Student: What is the starting design, and how does it sit on its target?

The target, an acyl-CoA thioesterase from an unclassified Sediminibacterium: MNRIKINLPEHFSFSTHLQIRVTDLNYGGHVGNDTVLSLLQEARQQFLQSRGYAELQVESYGLIMADAMVEYKKEMNHLDQIKIEIVATDFDKMGFDLYYKVTIQKNGEEILAVRAKTGMMLFDYQIGKKVSMTDKIIAVLH

The binder, an antibody Fv: VH: EVQLEQSGAELMKPGASVKISCKATGYIFTNLFIEWIKQRPGHSLEWIGEIAIQLDDTYYNEKVKGKVTFTADASSNTAYMQLSSLTSEDSAVYYCARLFSSSNYWGQGTTLTVSS VL: DIELTQSPATLSVTPGDSVSLSCRASQSISKRLHWYQQKSHESPRLLIKYANRLQSGIPSRFSGSGSGTDFTLSINSVETEDFGVYFCQQSVGDPLTFGGGTKLDIK

Predicted structure:
Amino acid sequence: MNRIKINLPEHFSFSTHLQIRVTDLNYGGHVGNDTVLSLLQEARQQFLQSRGYAELQVESYGLIMADAMVEYKKEMNHLDQIKIEIVATDFDKMGFDLYYKVTIQKNGEEILAVRAKTGMMLFDYQIGKKVSMTDKIIAVLH
Amino acid sequence: EVQLEQSGAELMKPGASVKISCKATGYIFTNLFIEWIKQRPGHSLEWIGEIAIQLDDTYYNEKVKGKVTFTADASSNTAYMQLSSLTSEDSAVYYCARLFSSSNYWGQGTTLTVSS
Amino acid sequence: DIELTQSPATLSVTPGDSVSLSCRASQSISKRLHWYQQKSHESPRLLIKYANRLQSGIPSRFSGSGSGTDFTLSINSVETEDFGVYFCQQSVGDPLTFGGGTKLDIK
């Protein structure tokens, strides 16, 4: 089993707030690892929307996930209020990384729950192939 | 940690074919792209192409047309590169690599020697 | 294809010297130029990404600069562990291309 450590950027350019629902819980009564990725997906969609994009609509292209790294720090429970902060960085010809910082807002505190990174790639669904990033897309996502 | 483990050194005769493997471990990947890179002794690095293991999607450098075939086994997260009709110009170290955004991981290299 | 031309081909230095290695692209690549170190019988190691972003675990004596077509890797106070071959690489488009390399020898 690999131990993952993610170094987050200092600056995040987007944030959103979500509440943990009963349907987010696993058999053990807390947010399971699969559900964490679904929460990140929701936040990613909101981030893209804030930039005038969607996962399937980045100019004439879409995005696919090339990889994901998730560092679990604290269990999240039903009715937890969480904040998810996102920044896009490390752009190259194939894509970019999204970094995520998930904190629980509880009793006046912010408690680190998850650090994550997803590699995102531009993809032309019409031809089923990756495409190169453009300066316009980089500028909008930055 | 992400690790790329390549198959061992190969000694081949001209005209033969060889298949080099690259196994990825460390993370669960949904769309793992593996780059293949050639380095002849005393020469720079030459990009051969790439394969998306889960999509079985391939792209080749035009310079290797007809020489190289990429395949993959998604169940084992393993990429393969087959070289055909070997000549002495194919003697090199071959690397697989993950070169995506901030990800920069290289296999240990596979030395191929083609001699009569 | 985007050609990357590195100079000098070989650079002989005494430990403690400061050096600069050049990489020139055949067309503008903005800052999408990356630097690698390769020691004998080893895989390349990424030093600098995006012209000037030093990678985690790389000594601070390494730095990069440039944009467009002209790029420089600088090593302040070379140490014996720094000798090897240095390559630049562009990530603007396919095919990915590497420079011819600069060999850093201790002399």
């Amino acid at each position: 089993m690999n131990r993952i450590k993610i170094n987050l950027p200092e600056h995040f350019s987007f944030s959103t707030h979500l509440q943990i629902r009963v349907t987010d819980l696993n058999y053990g009564g807390h947010v399971g690892n699969d559900t964490v990725l679904s929460l990140l997906q929701e936040a990613r969609q909101q981030f893209l929307q804030s930039r005038g994009y969607a996962e399937l609509q980045v100019e004439s292209y879409g995005l696919i996930m090339a990889d994901a790294m998730v560092e679990y720090k604290k269990e999240m429970n039903h009715l937890d209020q969480i904040k998810i902060e996102i920044v896009a960085t490390d752009f190259d010809k194939m894509g970019f990384d999204l970094y995520y910082k998930v904190t629980i807002q509880k009793n006046g505190e912010e408690i680190l729950a998850v650090r994550a990174k997803t590699g995102m790639m531009l993809f032309d669904y019409q031809i089923g192939k990756k495409v190169s990033m453009t300066d316009k897309i980089i500028a909008v996502l930055h | 940690e992400v690790q790329l483990e390549q198959s061992g050194a190969e000694l081949m005769k001209p005209g033969a074919s060889v298949k080099i493997s690259c196994k990825a471990t460390g993370y669960i990947f949904t769309n793992l792209f593996i780059e293949w890179i050639k380095q002849r002794p005393g020469h720079s690095l030459e990009w051969i192409g790439e394969i998306a293991i889960q999509l079985d999607d391939t792209y080749y450098n035009e310079k290797v047309k007809g020489k190289v075939t990429f395949t993959a086994d998604a169940s084992s997260n393993t990429a393969y590169m087959q070289l055909s009709s070997l000549t002495s110009e194919d003697s090199a170290v071959y690397y697989c690599a993950r070169l995506f955004s901030s990800s920069n991981y290289w296999g240990q290299g596979t030395t191929l020697t083609v001699s009569s | 294809d985007i050609e990357l031309t590195q100079s000098p081909a070989t650079l002989s230095v005494t430990p403690g010297d400061s050096v600069s290695l050049s990489c020139r692209a055949s067309q503008s690549i903005s800052k999408r130029l990356h630097w690698y170190q390769q020691k004998s019988h080893e895989s390349p190691r990424l030093l600098i990404k995006y012209a000037n972003r030093l990678q985690s675990g790389i000594p601070s004596r390494f730095s990069g600069s440039g944009s467009g077509t002209d790029f420089t890797l600088s090593i302040n106070s070379v140490e014996t562990e720094d000798f090897g071959v240095y390559f630049c690489q562009q990530s603007v488009g396919d095919p990915l291309t590497f420079g011819g390399g600069t060999k850093l020898d201790i002399k």

Tutor: It has no reliably placed pose. All structures and outcomes here are computed, not measured. H: and L: mark the binder's heavy and light chains, each numbered sequentially, and unprefixed residues are the target's.

Student: Following H:T58Y/L:L96K, how does binding compare with the start?

Tutor: It is predicted to be worse. These swaps put a ring in CDR-H2 and a positive charge in CDR-L3, but with neither pose settled, contacts cannot explain the drop.

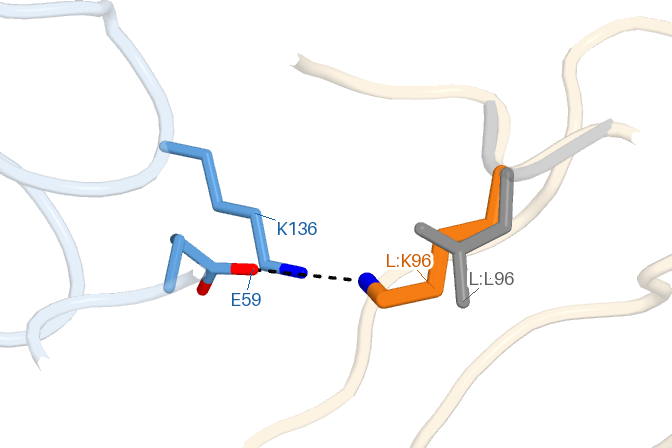
L:L96K near target E59 and K136, with the old binder laid onto the new pose; close-ups show old side chains gray, new ones orange and target residues blue. Each close-up shows one of several predicted models, with close polar atoms joined by dashes; some don't hold up in repeat predictions, and the text doesn't count them.

Student: If you tried H:D57Y, what would you anticipate?

Tutor: A predicted decline. CDR-H2 trades an acid for an aromatic ring, but the pose remains uncertain, and so does the cause.

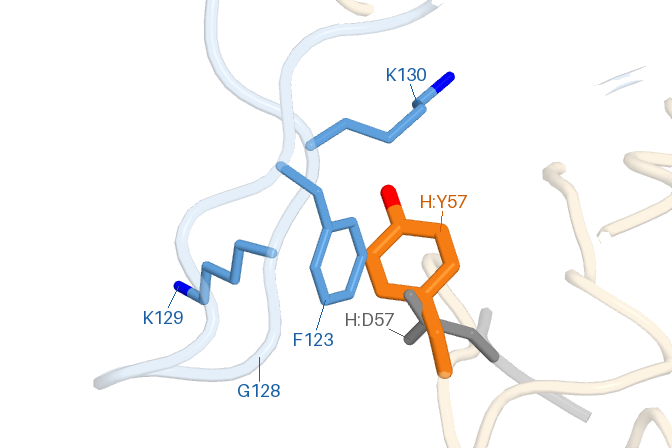
H:D57Y with target F123, G128, K129 and K130.

Student: Can I order L:L96D without worrying about losing binding?

Tutor: Yes, binding is predicted to improve. A defined pose emerges, with the aspartate forming a salt bridge to K93 in a target loop. Leucine cannot supply that charge pairing, which probably helps anchor the binder. This variant becomes the current lead.

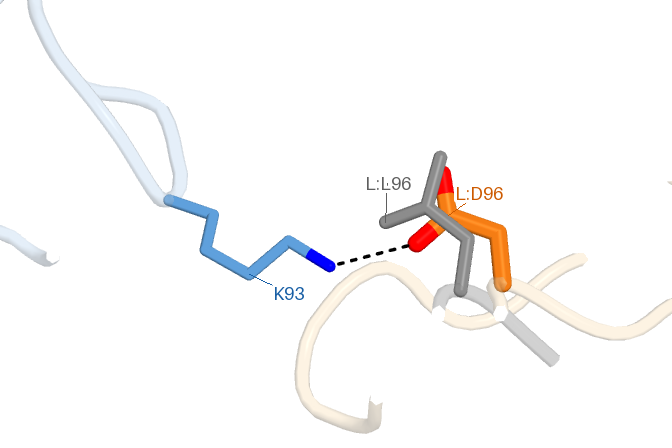
L:L96D with target K93.

Student: How does H:L55F compare with the current lead?

Tutor: Modelled binding is weaker. Neither side chain makes lasting contact from this CDR-H2 position. H:S101 and L:Y50 gain hydrogen bonds to the target backbone, so the contacts leave the decline unexplained.

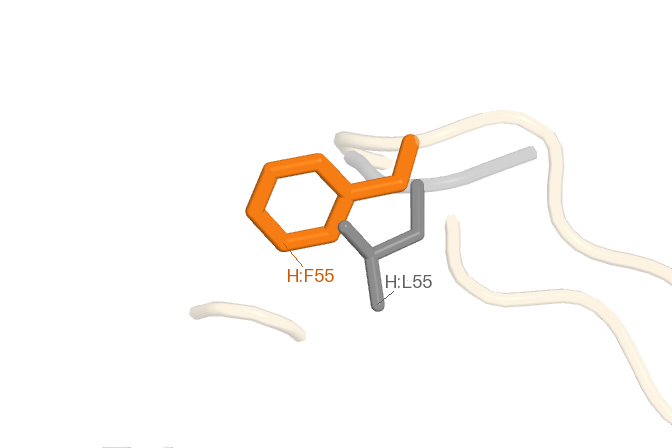
H:L55F, with no target residue near enough to draw.

Student: What would you expect from H:N31Q?

Tutor: A large predicted decline. In CDR-H1, asparagine rests against I64 and hydrogen-bonds to the M65 backbone. Glutamine leaves the pose uncertain, perhaps because its extra carbon misplaces the amide.

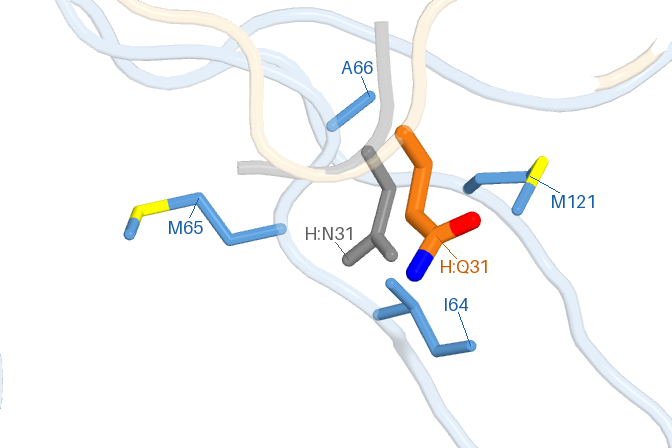
H:N31Q with target I64, M65, A66 and M121.

Student: Could I order H:Y59W/H:R98F and keep binding?

Tutor: No, predicted binding falls sharply. H:Y59 only grazes K129 and K130, while H:R98 in CDR-H3 forms a salt bridge with D67. The variant has no dependable pose. Removing the charge pair is a plausible cause, but the swaps are not separated.

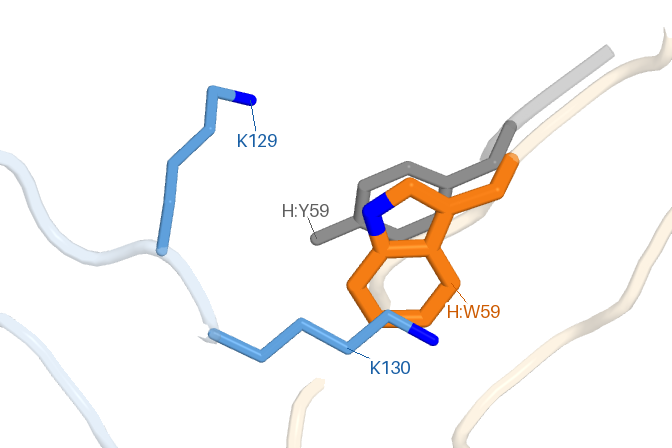
H:Y59W with target K129 and K130, the variant laid onto the earlier design's pose.

Student: How does the binder fare with H:N31F/L:D96L?

Tutor: Worse, by prediction. Phenylalanine keeps the I64 contact but loses the M65 hydrogen bond, and leucine gives up the K93 salt bridge. Other contacts shift too, with H:I28 losing its backbone bond to A68. Either swap could be responsible.

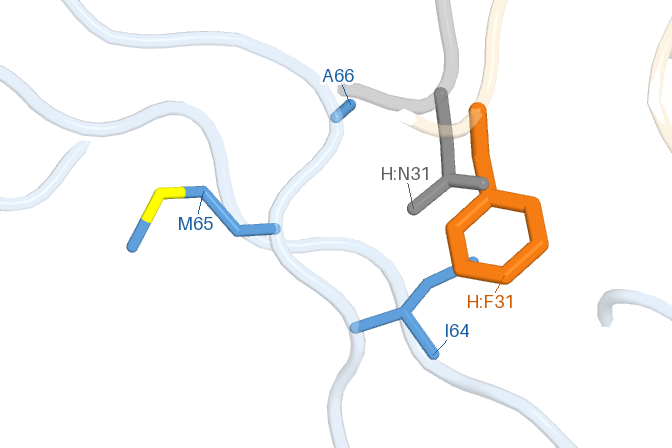
H:N31F with target I64, M65 and A66.

Student: What do you anticipate for H:A52I/H:L55F/L:G93S?

Tutor: A predicted improvement. In CDR-H2, where neither old residue held a contact, isoleucine reaches M121 and phenylalanine brushes I64. L:S93 only skims K93, losing glycine's backbone hydrogen bond. Elsewhere, H:F33 moves from K130 to M94, and H:F100 gains A66. Fuller coverage of nonpolar surface may explain the gain, though no swap earns individual credit. All three enter the current lead.

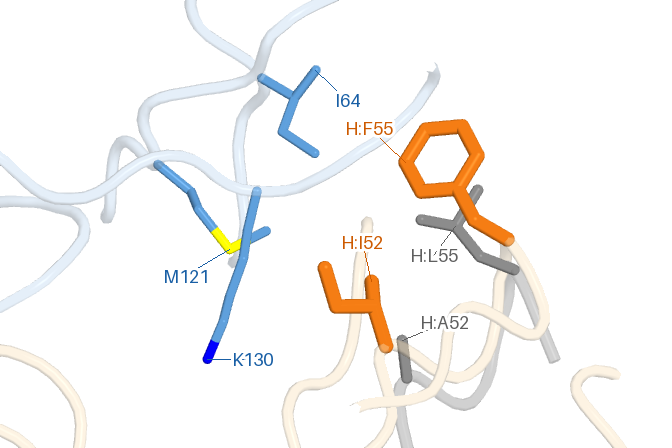
H:L55F and H:A52I with target I64, M121 and K130.

Student: Is L:V92T safe to order?

Tutor: Yes, binding is expected to hold steady. The similarly shaped valine and threonine both make only glancing contact with K93, so the hydroxyl seems to add little. The current lead stays.

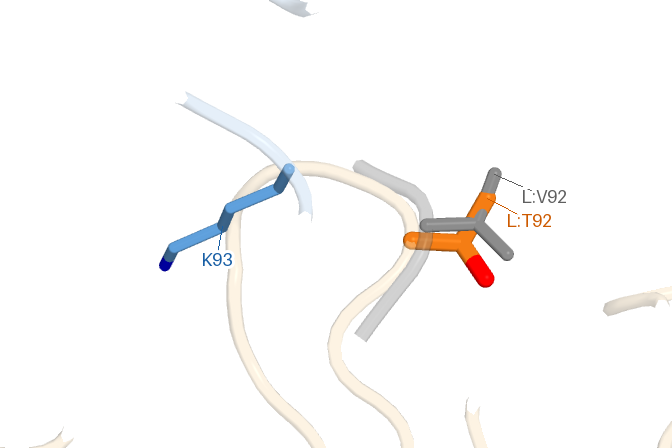
L:V92T with target K93.

Student: Following H:F29W/H:S101M/L:S91Y, how does binding compare?

Tutor: It is computed to be worse. Tryptophan leans more firmly on D67 than phenylalanine does. Methionine lies against D90 and F91 but loses serine's hydrogen bonds to D90, D92 and F96. Tyrosine replaces a hydrogen bond to D92 with packing, and L:Y50 lets go of D90. Bulk seems a poor substitute for polar bonds along this acidic loop.

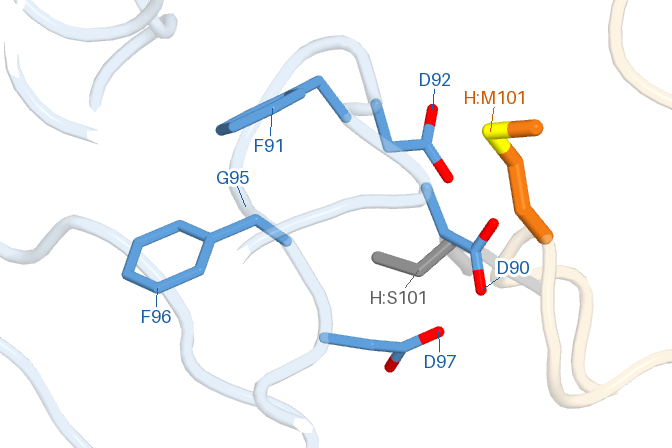
H:S101M with target D90, F91, D92, G95, F96 and D97.

Student: If you tried H:F100G, what would you expect?

Tutor: A steep predicted decline. This CDR-H3 ring covers A66, M94, G95, G119 and M121, a nonpolar patch where the target's glycines leave room. Without it the pose becomes uncertain, suggesting that it is an anchor.

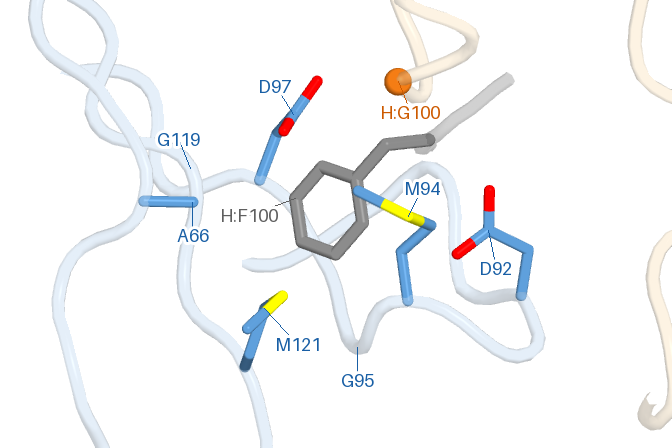
H:F100G with target A66, D92, M94, G95, D97, G119 and M121.

Student: Can I order H:I28P/H:S101T without losing binding?

Tutor: No, modelled binding drops greatly. H:I28 lightly touches D67 and A68, H:S101 bonds to D90, D92 and F96, and the variant has no trustworthy pose. Proline might distort CDR-H1, or threonine's methyl might alter the fit; this pair cannot tell us which.

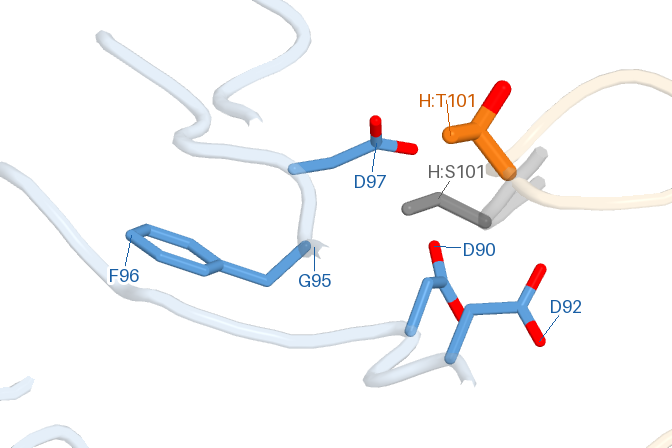
H:S101T with target D90, D92, G95, F96 and D97, the variant laid onto the earlier design's pose.

Student: How does H:N31L/L:S91L measure up to the current lead?

Tutor: It is predicted to bind better. H:L31 gives up the M65 hydrogen bond, keeps a backbone bond with A66, and spreads across I64, A66 and M121, hydrophobic partners suited to leucine. L:L91 trades serine's D92 hydrogen bond for a backbone bond with K93. Either may contribute, and both join the current lead.

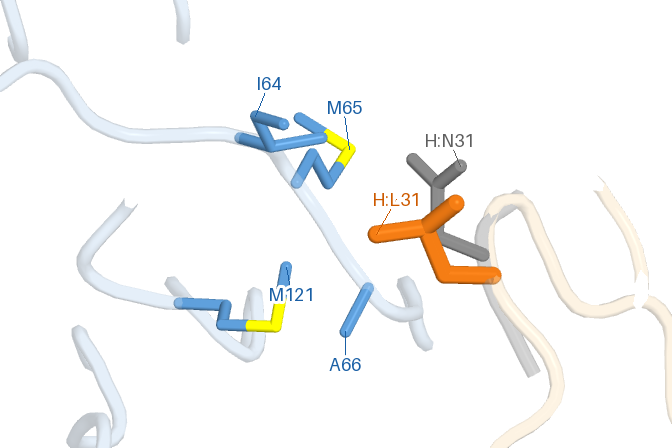
H:N31L with target I64, M65, A66 and M121.

Student: What outcome would you anticipate from H:F100Q?

Tutor: A large computed decline. Glutamine merely skims M94, G95, M120 and M121, where the ring sits snugly, and loses A66 and G119. H:L31 also loses its A66 backbone bond. Together with glycine, this suggests the patch needs a broad hydrophobic side chain.

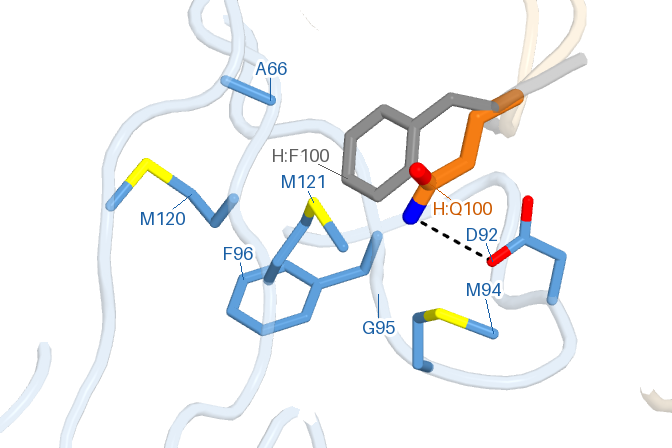
H:F100Q with target A66, D92, M94, G95, F96, M120 and M121.

Student: Could I safely order L:D94M?

Tutor: No, predicted binding is far worse. This CDR-L3 aspartate bridges both K93 and K130. Methionine lies against K93 and M94 but forms neither salt bridge, and H:E50 loses its own with K93. The lysines appear to need negative charge.

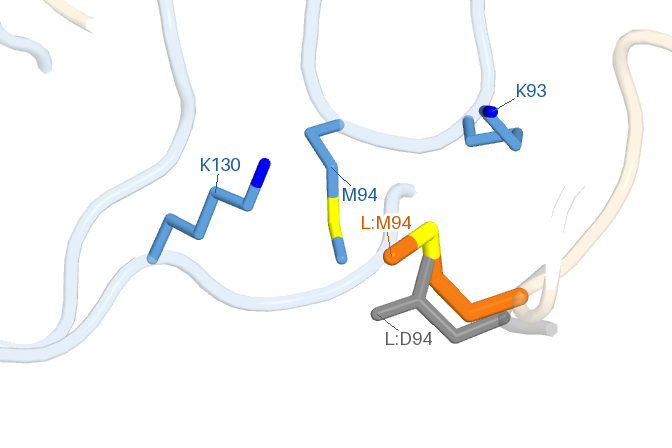
L:D94M with target K93, M94 and K130.

Student: With H:S101T alone, how does binding compare?

Tutor: It is predicted to be better. Threonine keeps the backbone hydrogen bond to D92, exchanges serine's bonds to the D90 and F96 backbones for one to D97, and nestles against G95, F96 and D97. A hydroxyl plus a methyl apparently suits this strand, so the swap is kept. That points to proline in the earlier pairing, although the background also differs.

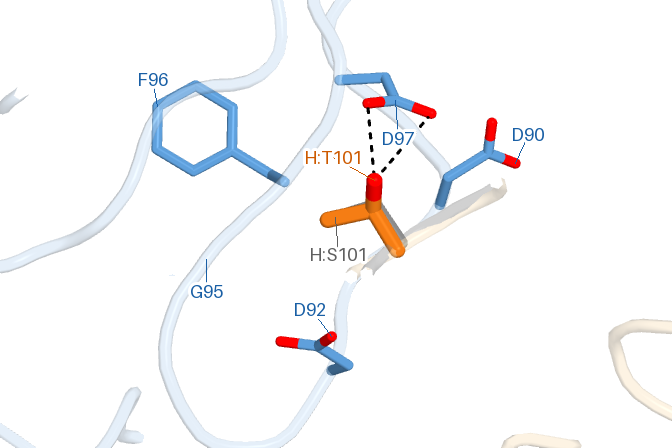
H:S101T with target D90, D92, G95, F96 and D97.

Student: Which design is best overall?

Tutor: This one, combining H:N31L/H:A52I/H:L55F/H:S101T with L:S91L/L:G93S/L:L96D. It has a confidently modelled interface and far better predicted binding than the start.

Its sequence: VH: EVQLEQSGAELMKPGASVKISCKATGYIFTLLFIEWIKQRPGHSLEWIGEIIIQFDDTYYNEKVKGKVTFTADASSNTAYMQLSSLTSEDSAVYYCARLFTSSNYWGQGTTLTVSS VL: DIELTQSPATLSVTPGDSVSLSCRASQSISKRLHWYQQKSHESPRLLIKYANRLQSGIPSRFSGSGSGTDFTLSINSVETEDFGVYFCQQLVSDPDTFGGGTKLDIK

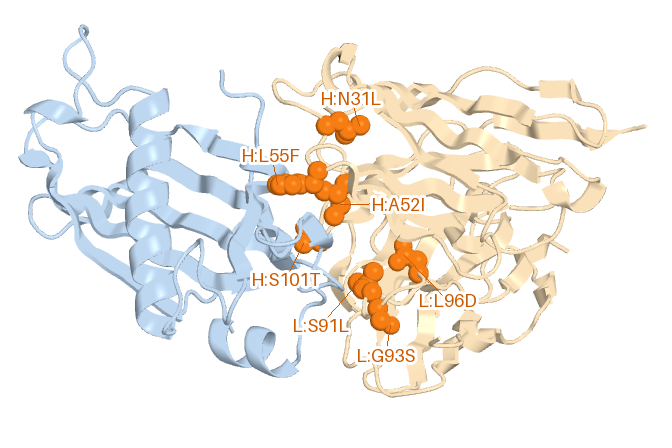
The final complex, with the target pale blue, the binder pale orange and side chains differing from the start as orange spheres.

Student: So what does this target want from a binder?

Tutor: The predictions favor a hydrophobic center bordered by matched charges. H:F100 supplies a ring over A66, M94, G95 and M121, with nonpolar H:F33, H:I52 and H:F55 covering M94, M121, I64 and F123. Leucines at H:31 and L:91 are favored as a pair.

Acids at L:94, L:96, H:50 and H:57 meet the target's K93, K129 and K130, while H:R98 pairs with D67 and L:R53 with D90. Small hydroxyl side chains at H:101 to H:103 bond to D97, K117 and D67.

The predictions discourage shrinking H:F100 or making it polar, removing the CDR-L3 acids, and placing glutamine at H:31. Less certainly, since the swaps come in combinations, they argue against proline at H:28, losing H:R98, and trading hydrogen bonds for bulk along the D90 to D92 loop.